Interviewer: The target is a phage tail lysozyme domain-containing protein from Alphaproteobacteria.

Target sequence: MNSYSISWTKEYNGISSSKKINLSDGGKLSHYENSGNWKDSLGNYGTQRCFGTIQINPYKKIEDWKLFCEGMDQDRNNFVLEYFRNTDMEAGTGSYIFIDGTGKWKKFIGTKCNYAITYLDNAMFNFDKCKNN

Starting minibinder: MSKELKRLIAKYDRLSDRFDELGKLIKYDEDNLSFSGLPLPPEELFNQQVAVWYKMERTNKKIVALQ

Here is the predicted structure of the unmutated complex.
């Protein structure tokens, strides 16, 4: 529903790290993690952690991209997010979908969010726009 | 729906479209890294996108207050 629906917003800030392994064929394997605190425009707040890997083949093409997050809200209900490559979504910076949830988050399964993210060293600042469910 | 609420919803929709448009323009590359090696967005486009995000947040608060 897009014509009268109000999307909602989420801000997620925290600490990130990544490690890279150079493969003998010139490809790379990157491990990425972050964790931090979030709050949204729906009155929720909590913690979140994310982890994943990116495999880049020797021709600079992403061969595999697996990134997942687990969040917990103020009532200890949980949700799980799966991130996608930009070429398959509307936004150039990235998007994710809720793939699991407990309590109030069960009705959020399938909800899509677009995000903008930047870093100051390891500090991460992330701003999401999410569609209504 | 009130005239003011319709106006605010239309404004929010335009801002949401702009956020997505800026997102399509932002490309992270391996040559633009933080000191710790994390990829950075183009600064000007990112700042514009975040400014739009804050306008969306303020507009949403006004919409909620009218409901």
């Amino acid at each position: 529903m897009n014509s009268y629906s109000i999307s909602w917003t989420k801000e997620y800030n925290g600490i990130s790290s990544s490690k890279k392994i150079n493969l003998s064929d010139g490809g790379k394997l990157s491990h990425y993690e972050n964790s931090g605190n979030w709050k949204d425009s729906l009155g929720n707040y909590g913690t979140q952690r994310c982890f994943g890997t990116i495999q880049i083949n020797p021709y600079k093409k992403i061969e595999d991209w697996k990134l997942f997050c687990e969040g917990m809200d103020q009532d200890r209900n949980n949700f799980v997010l799966e991130y996608f490559r930009n070429t398959d979504m509307e936004a150039g910076t990235g998007s994710y979908i809720f793939i699991d949830g407990t309590g109030k988050w069960k009705k959020f399964i399938g909800t899509k969010c677009n995000y903008a993210i930047t870093y100051l060293d390891n500090a991460m600042f992330n701003f999401d726009k999410c569609k209504n469910n | 729906m009130s005239k003011e609420l319709k106006r605010l919803i239309a404004k929010y929709d335009r801002l949401s479209d702009r956020f997505d448009e800026l997102g399509k323009l932002i490309k992270y590359d391996e040559d633009n890294l933080s000191f710790s090696g994390l990829p950075l967005p183009p600064e000007e486009l990112f700042n514009q996108q975040v400014a739009v995000w804050y306008k969306m947040e303020r507009t949403n608060k006004k919409i909620v207050a009218l409901q």

Designer: Every structure and outcome here is predicted, and none comes from measurement.

Interviewer: The first mutant combines S16E, L38F and E57P. The binder's Ser16 hydrogen-bonds to target Lys129, Leu38 rests against target Ser16, Tyr32 and Tyr119, and Glu57 grazes target Thr9. If built, would it beat the starting design?

Designer: Probably not; it is predicted to fall far short, with no reliable binding position. Proline may disrupt the binder's second helix, but the mutations' effects can't be separated.

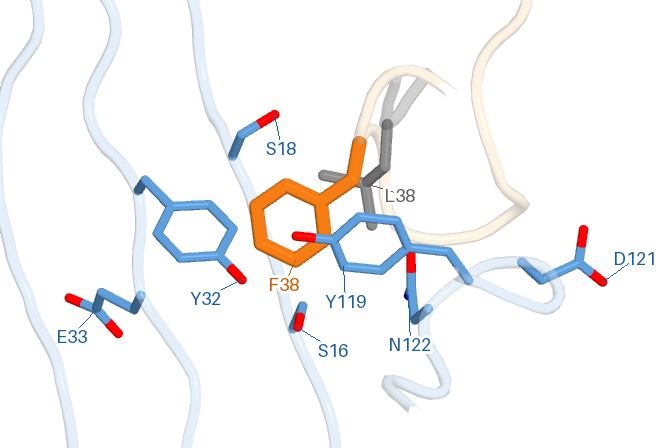
L38F near target Ser16, Tyr32 and Tyr119, with the old side chain gray, the new one orange and target residues blue. Throughout, dashed lines are the polar contacts of just the one model drawn; the text counts only contacts that most of the models share.

Interviewer: Next come I9L, K24Q and S36E. In the binder's first helix, Ile9 has no lasting contact and Lys24 meets target Ala91; in its loop, Ser36 meets target Asp121. Is binding lost?

Designer: Yes, predicted binding declines steeply. No convincing complex emerges, so contacts can't tell us why.

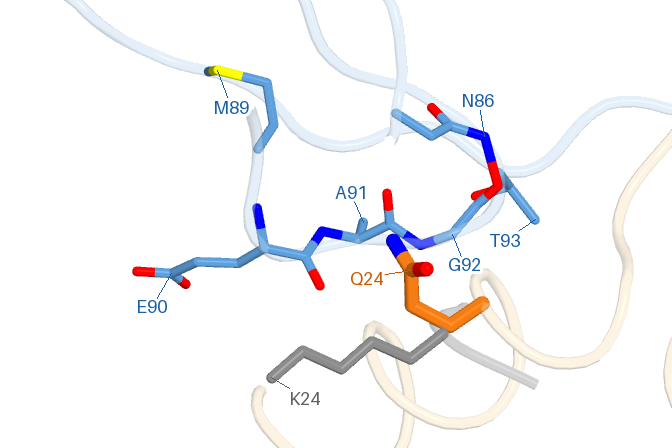
K24Q near target Glu90, Ala91 and Gly92.

Interviewer: Are S34A, F35V and E57D tolerated together without loss of affinity? The binder's Ser34 and Phe35 only brush target Asp121, as Glu57 does target Thr9.

Designer: No, much of the predicted affinity is lost, and the binder's placement becomes uncertain. Such light contacts don't explain so large a drop.

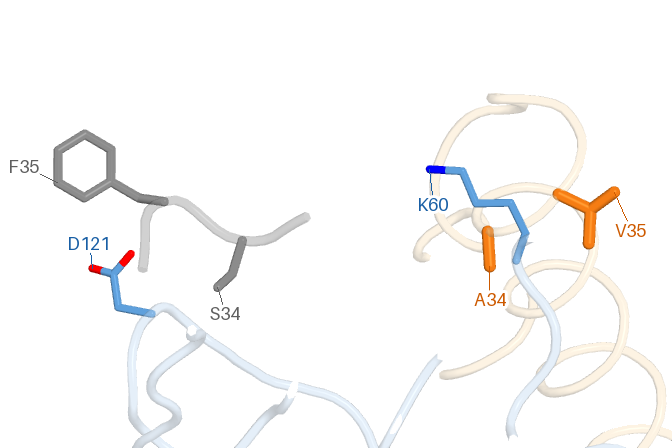
S34A and F35V with target Lys60 and Asp121.

Interviewer: Take I26V, P42D and Y54R. In the binder's loop, Ile26 touches target Thr93 and Pro42 has no steady partner; Tyr54, in the second helix, lies against target Phe127. Can this mutant out-bind the starting design?

Designer: Yes, the predictions say it can, and all three mutations carry forward. Arg54 forms a salt bridge with target Glu11, Val26 grazes target Gly92, and Asp42 stays unengaged. Elsewhere, the binder's Phe35 picks up target Asn122 and Lys61 picks up target Ser41, while contacts with target Asn114 and a backbone hydrogen bond to target Thr93 disappear. Pairing opposite charges plausibly helps, though Y54R isn't tested alone.

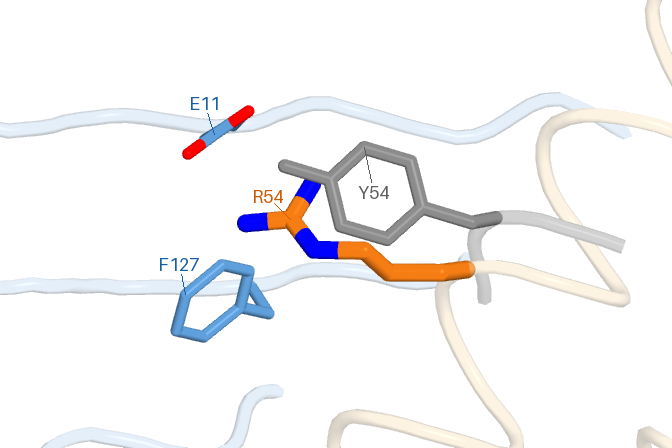
Y54R with target Glu11 and Phe127.

Interviewer: S16W replaces the first-helix serine that hydrogen-bonds to target Lys129. If built, would it beat the best design so far?

Designer: Probably not; computed binding is far weaker, with no dependable docking position. A bulky indole probably can't fit where the small hydroxyl bonds.

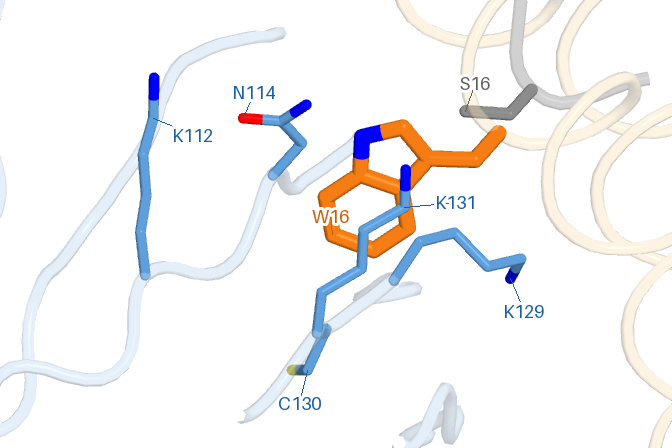
S16W near target Asn114, Lys129 and Cys130.

Interviewer: The binder's loop residue Tyr28 leans on target Ile117 and hydrogen-bonds to its backbone. Is binding lost with Y28F?

Designer: No, it's predicted to be roughly preserved. Phe28 loses the hydrogen bond and only skims target Ile117, suggesting that the hydroxyl adds little. With no gain, Tyr28 stays.

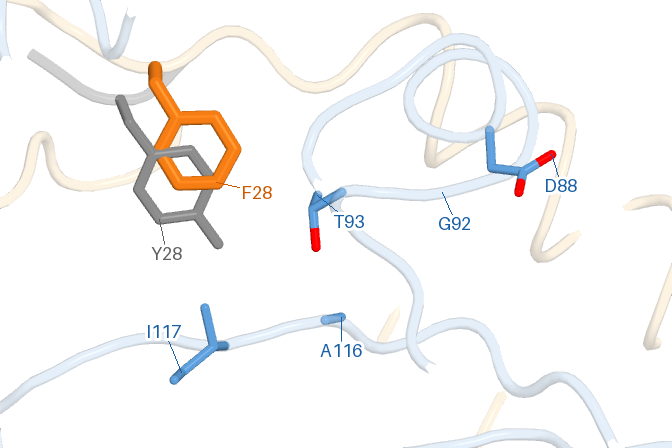
Y28F near target Gly92, Ala116 and Ile117.

Interviewer: Now S36L, P41A and E57P. The binder's Ser36 currently touches target Ser17 and hydrogen-bonds to target Ser16 and Ser18. Pro41 sits on target Thr118, and Glu57 is near the like-charged target Glu11. Are the mutations tolerated?

Designer: No, modelled affinity falls sharply. The binder shifts: Leu36 meets target Tyr32, Tyr83 and Ile117, Pro57 meets target Thr9, and Ala41 loses contact. A proline within the helix may cost more than removing charge repulsion gains, though the loop mutations could also matter.

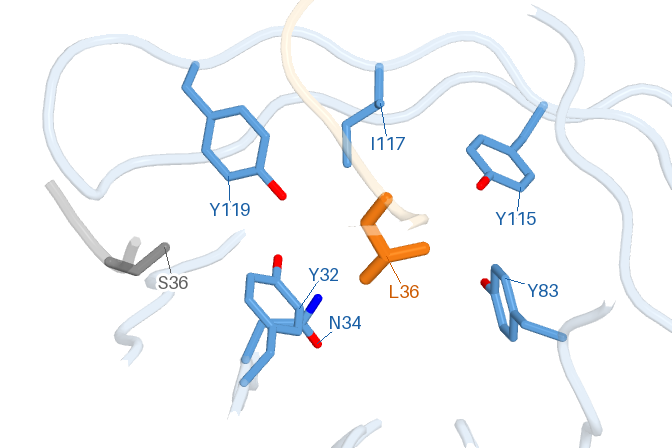
S36L with target Tyr32, Tyr83 and Ile117.

Interviewer: Consider V26L, E30R and M56H. The binder's Val26 and Glu30 lightly touch target Gly92 and Lys60, respectively, and Met56, in the second helix, lies against target Lys129. Can this out-bind the best design so far?

Designer: No, it's expected to fall far short. Leu26 has no steady contact, and the binder's Lys61 leaves target Ser41. Yet Arg30 hydrogen-bonds to the backbone of target Tyr59 and Lys60, and His56 still meets target Lys129, so the contacts offer no clear explanation.

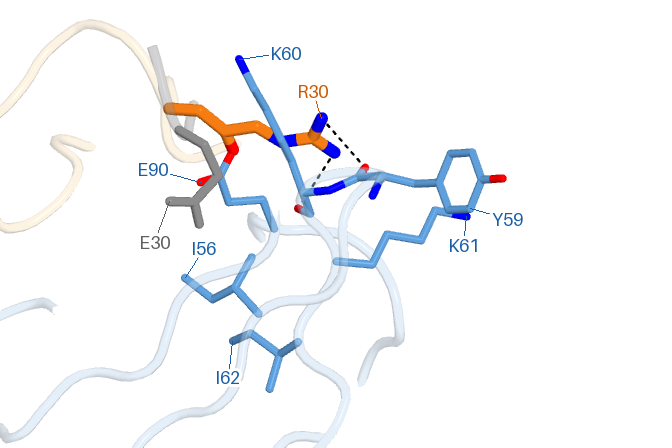
E30R with target Tyr59 and Lys60.

Interviewer: F35A trims the loop phenylalanine resting on target Asp121 and Asn122. If built, would it beat the best design so far?

Designer: Most likely, yes: predicted binding improves, and F35A is kept. Ala35 still touches target Asp121, while the binder's Ser36 now meets target Asn122. A small side chain may let the loop settle against this polar patch better than a greasy ring does.

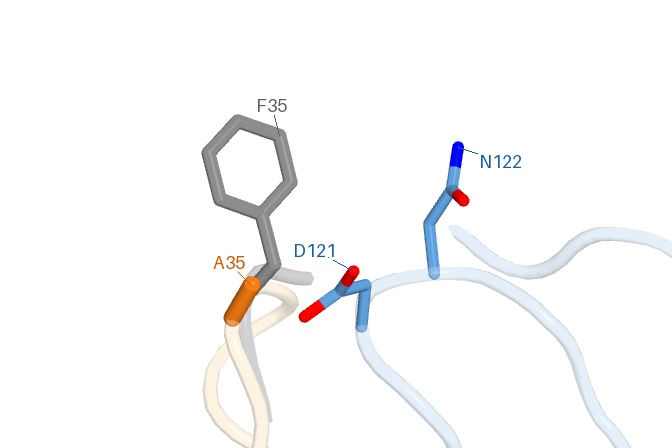
F35A with target Asp121 and Asn122.

Interviewer: Is binding lost with D31E, F46W and Q67Y? The binder's Asp31 has no steady partner, and Gln67 grazes target Tyr4 and Ser5. Phe46, in the second helix, nestles against target Ala116, Ile117, Thr118 and Phe127.

Designer: Yes, computed binding declines. The binder docks differently, with Trp46 on target Ile21 and Leu23 and bonded to the backbone of target Asn22, and Tyr67 on target Ile99. Tryptophan may be too large for the original site, although it isn't tested alone.

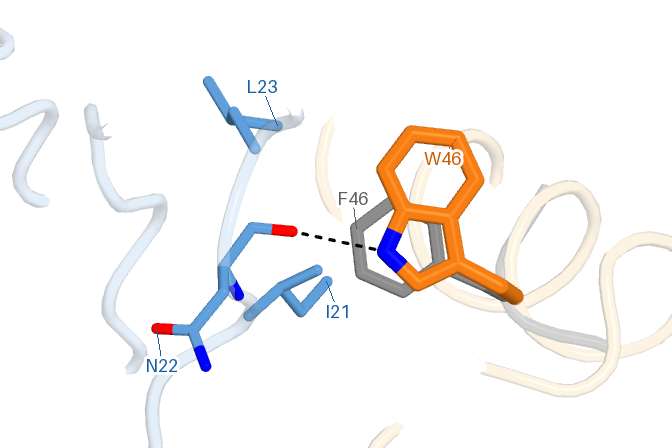
F46W with target Ile21, Asn22 and Leu23.

Interviewer: What about F19M, Y28F and S36A? Phe19, in the binder's first helix, contacts target Ala116 and Lys129. Tyr28 touches target Ala91 and Gly92 and bonds to target Ile117, while Ser36 meets target Asn122. Is this tolerated without losing affinity?

Designer: No, the predicted loss is large. The binder relocates, putting Met19 on target Ile21 and leaving Phe28 and Ala36 without steady partners. Since Y28F alone is neutral in the earlier design, suspicion falls on the other two.

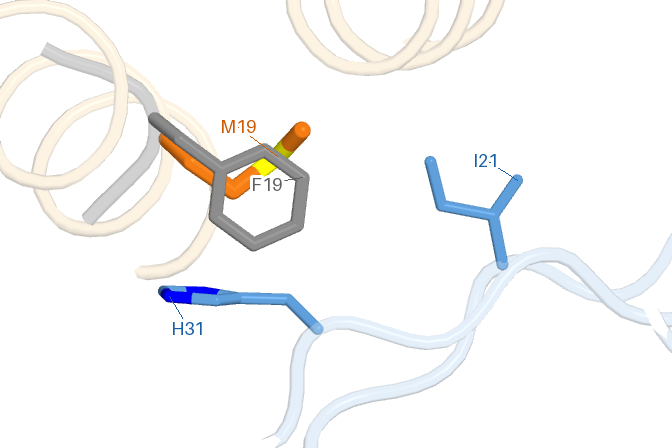
F19M with target Ile21 and His31.

Interviewer: Next are E30H, L38P and F46Y. The binder's Glu30 touches target Lys60, Leu38 touches target Tyr119, and Phe46 covers the patch around target Ala116 and Phe127. Can this out-bind the best design so far?

Designer: No, it falls short in the predictions. In a different arrangement, His30 is unengaged, Pro38 meets target Asn22, and Tyr46 touches target Ile21 and bonds to the backbone of target Asn22. As with tryptophan, the original site may lack room for more than phenylalanine, but the loop mutations could contribute.

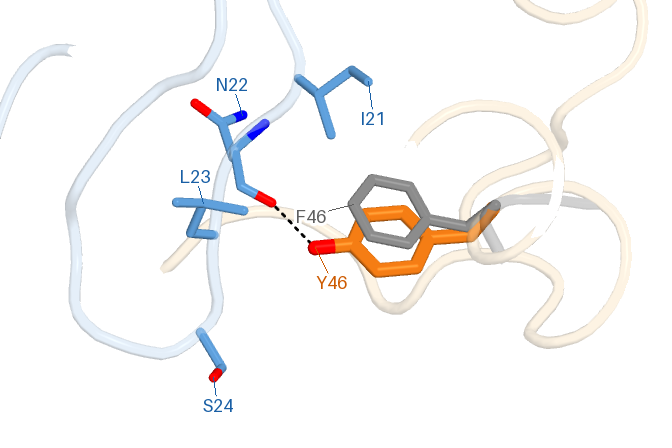
F46Y with target Ile21, Asn22 and Leu23.

Interviewer: Suppose K24I, S36A and V64P were built together. The binder's Lys24 now has no lasting contact, Ser36 meets target Asn122, and Val64 brushes target Ser5, Ser41 and Leu42. Would that beat the best design so far?

Designer: Probably not; modelled binding is much weaker. The binder sits differently, with Pro64 on target Phe68 and Glu82, and neither Ile24 nor Ala36 engaged. Proline may fray the second helix's end, and losing Ser36 may unsettle the loop.

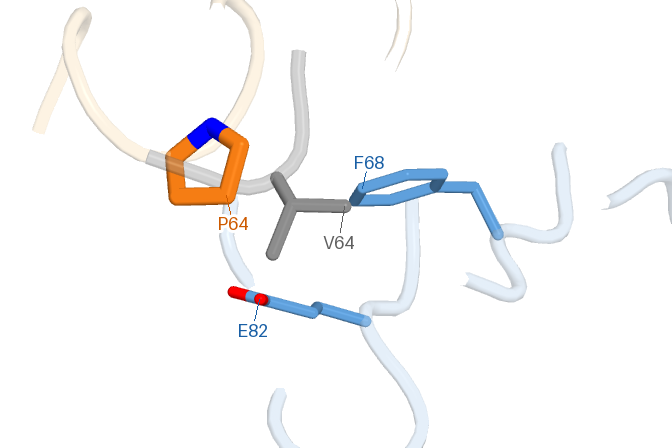
V64P with target Phe68 and Glu82.

Interviewer: Is binding lost with F19H, which replaces the binder's ring lying against target Ala116 and Lys129?

Designer: Yes, predicted binding drops heavily, leaving no trustworthy placement. The smaller, more polar histidine probably makes a poor partner for alanine's methyl group and lysine's hydrocarbon stem.

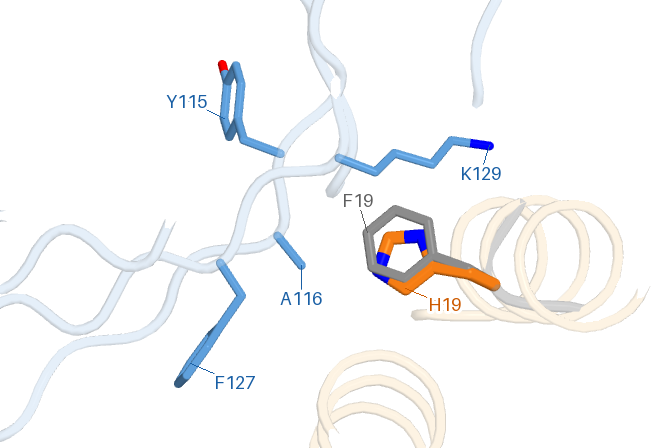
F19H near target Ala116, Phe127 and Lys129.

Interviewer: Asn60, in the binder's second helix, hydrogen-bonds to target Ser41 and the backbone of target Ser7. Is N60S tolerated without loss of affinity?

Designer: No, affinity is predicted to fall. The binder moves, bringing Ser60 against target Lys66 and Phe68. Serine is probably too short to bridge the partners that asparagine's amide reaches.

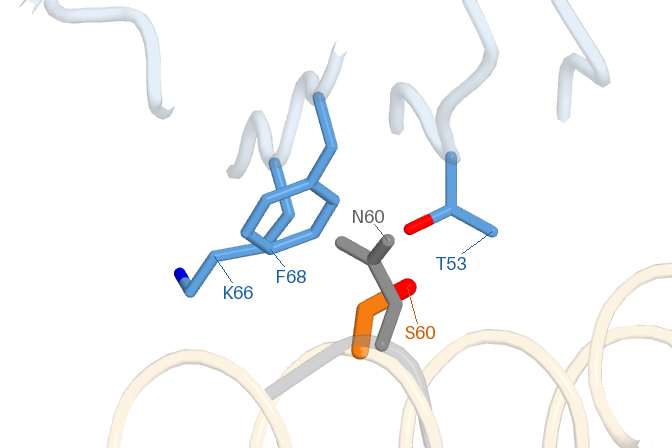
N60S with target Thr53, Lys66 and Phe68.

Interviewer: Now E30P, P41R and W53R. The binder's Glu30 meets target Lys60, and Pro41 meets target Thr118. Trp53, in the second helix, spans target Thr9, Lys10, Glu11, Phe127 and Asp128, bonding to that aspartate's backbone. Can this out-bind the best design so far?

Designer: No, it's computed to fall far short, without a well-defined complex. Arginine seems unlikely to replace tryptophan's broad face across these strands, though the other mutations may share the blame.

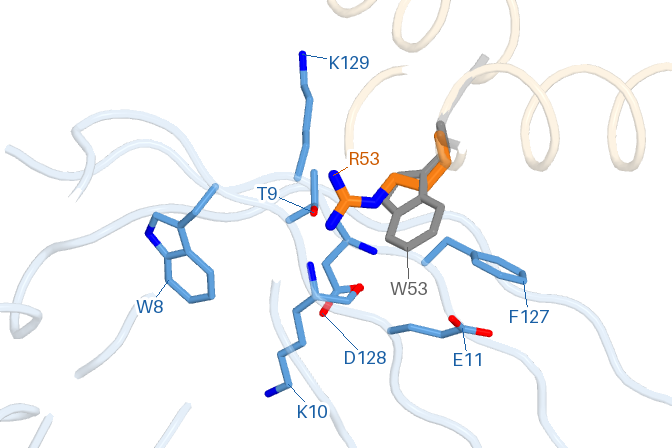
W53R near target Thr9, Glu11, Phe127 and Asp128.

Interviewer: Take F19M alone, again changing the binder's contact with target Ala116 and Lys129. If built, would it beat the best design so far?

Designer: Probably not; expected binding is far poorer. The binder again relocates, with Met19 on target Ile21, so this mutation could by itself explain the earlier loss alongside Y28F and S36A. Hydrophobicity apparently isn't enough: with the histidine result, this points to a need for a flat, nonpolar ring.

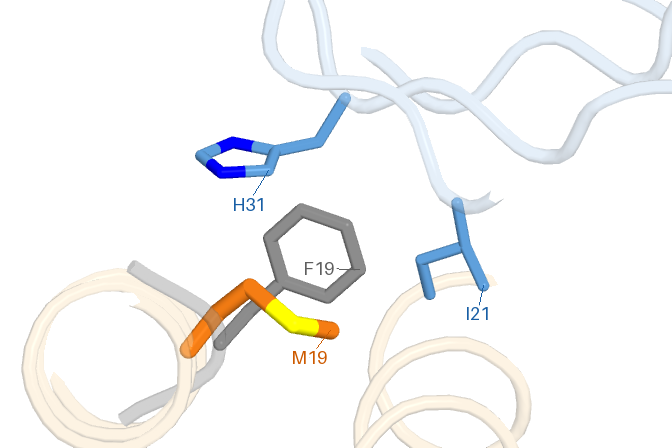
F19M beside target Ile21 and His31.

Interviewer: Is binding lost with D20N, E30L and E57K? Asp20, in the binder's first helix, forms a salt bridge with target Lys129, Glu30 touches target Lys60, and Glu57 lies near target Glu11.

Designer: Yes, predicted binding declines greatly, and no credible docking emerges. Removing acids beside target lysines may outweigh any benefit of a positive charge near target Glu11, but no mutation can be singled out.

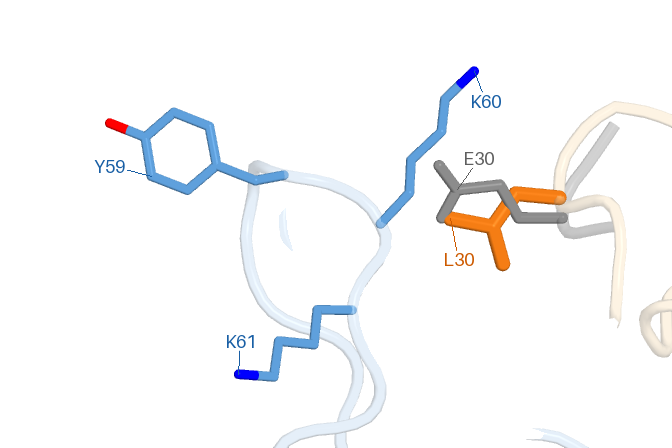
E30L near target Tyr59, Lys60 and Lys61.

Interviewer: Which design is best overall?

Designer: The one carrying I26V, F35A, P42D and Y54R. It is predicted to bind far better than the start, with a confidently modelled interface.

Its sequence is: MSKELKRLIAKYDRLSDRFDELGKLVKYDEDNLSASGLPLPDEELFNQQVAVWRKMERTNKKIVALQ

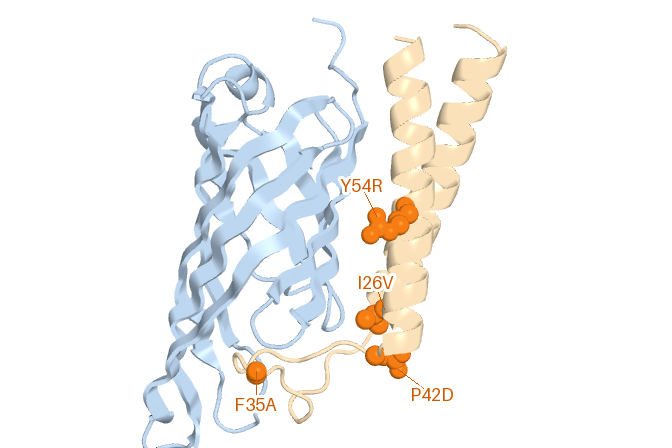
The whole final complex, with the target pale blue, the binder pale orange and side chains that differ from the start as orange spheres.

Interviewer: What does this target want from a binder?

Designer: The predictions favor aromatic side chains against its strands: Phe19 on target Ala116 and Lys129, Phe46 around target Ile117 and Phe127, and Trp53 reaching from target Thr9 across to Asp128. Around them, they favor well-fitted polar groups, namely a small Ser16 at target Lys129 and Asn60 bridging target Ser7 and Ser41. Single mutations support binder positions 16, 19 and 60; the evidence for 46 and 53 comes from combinations.

In the binder's loop, they prefer alanine to phenylalanine at 35, while Tyr28's hydroxyl appears dispensable. More tentatively, they favor keeping Ser36 and complementary charges: Arg54 with target Glu11, Asp20 with target Lys129 and Glu30 near target Lys60. They argue against bulk at binder position 16, methionine or histidine at 19, shortening Asn60 and, judging from combined mutations, proline in the second helix.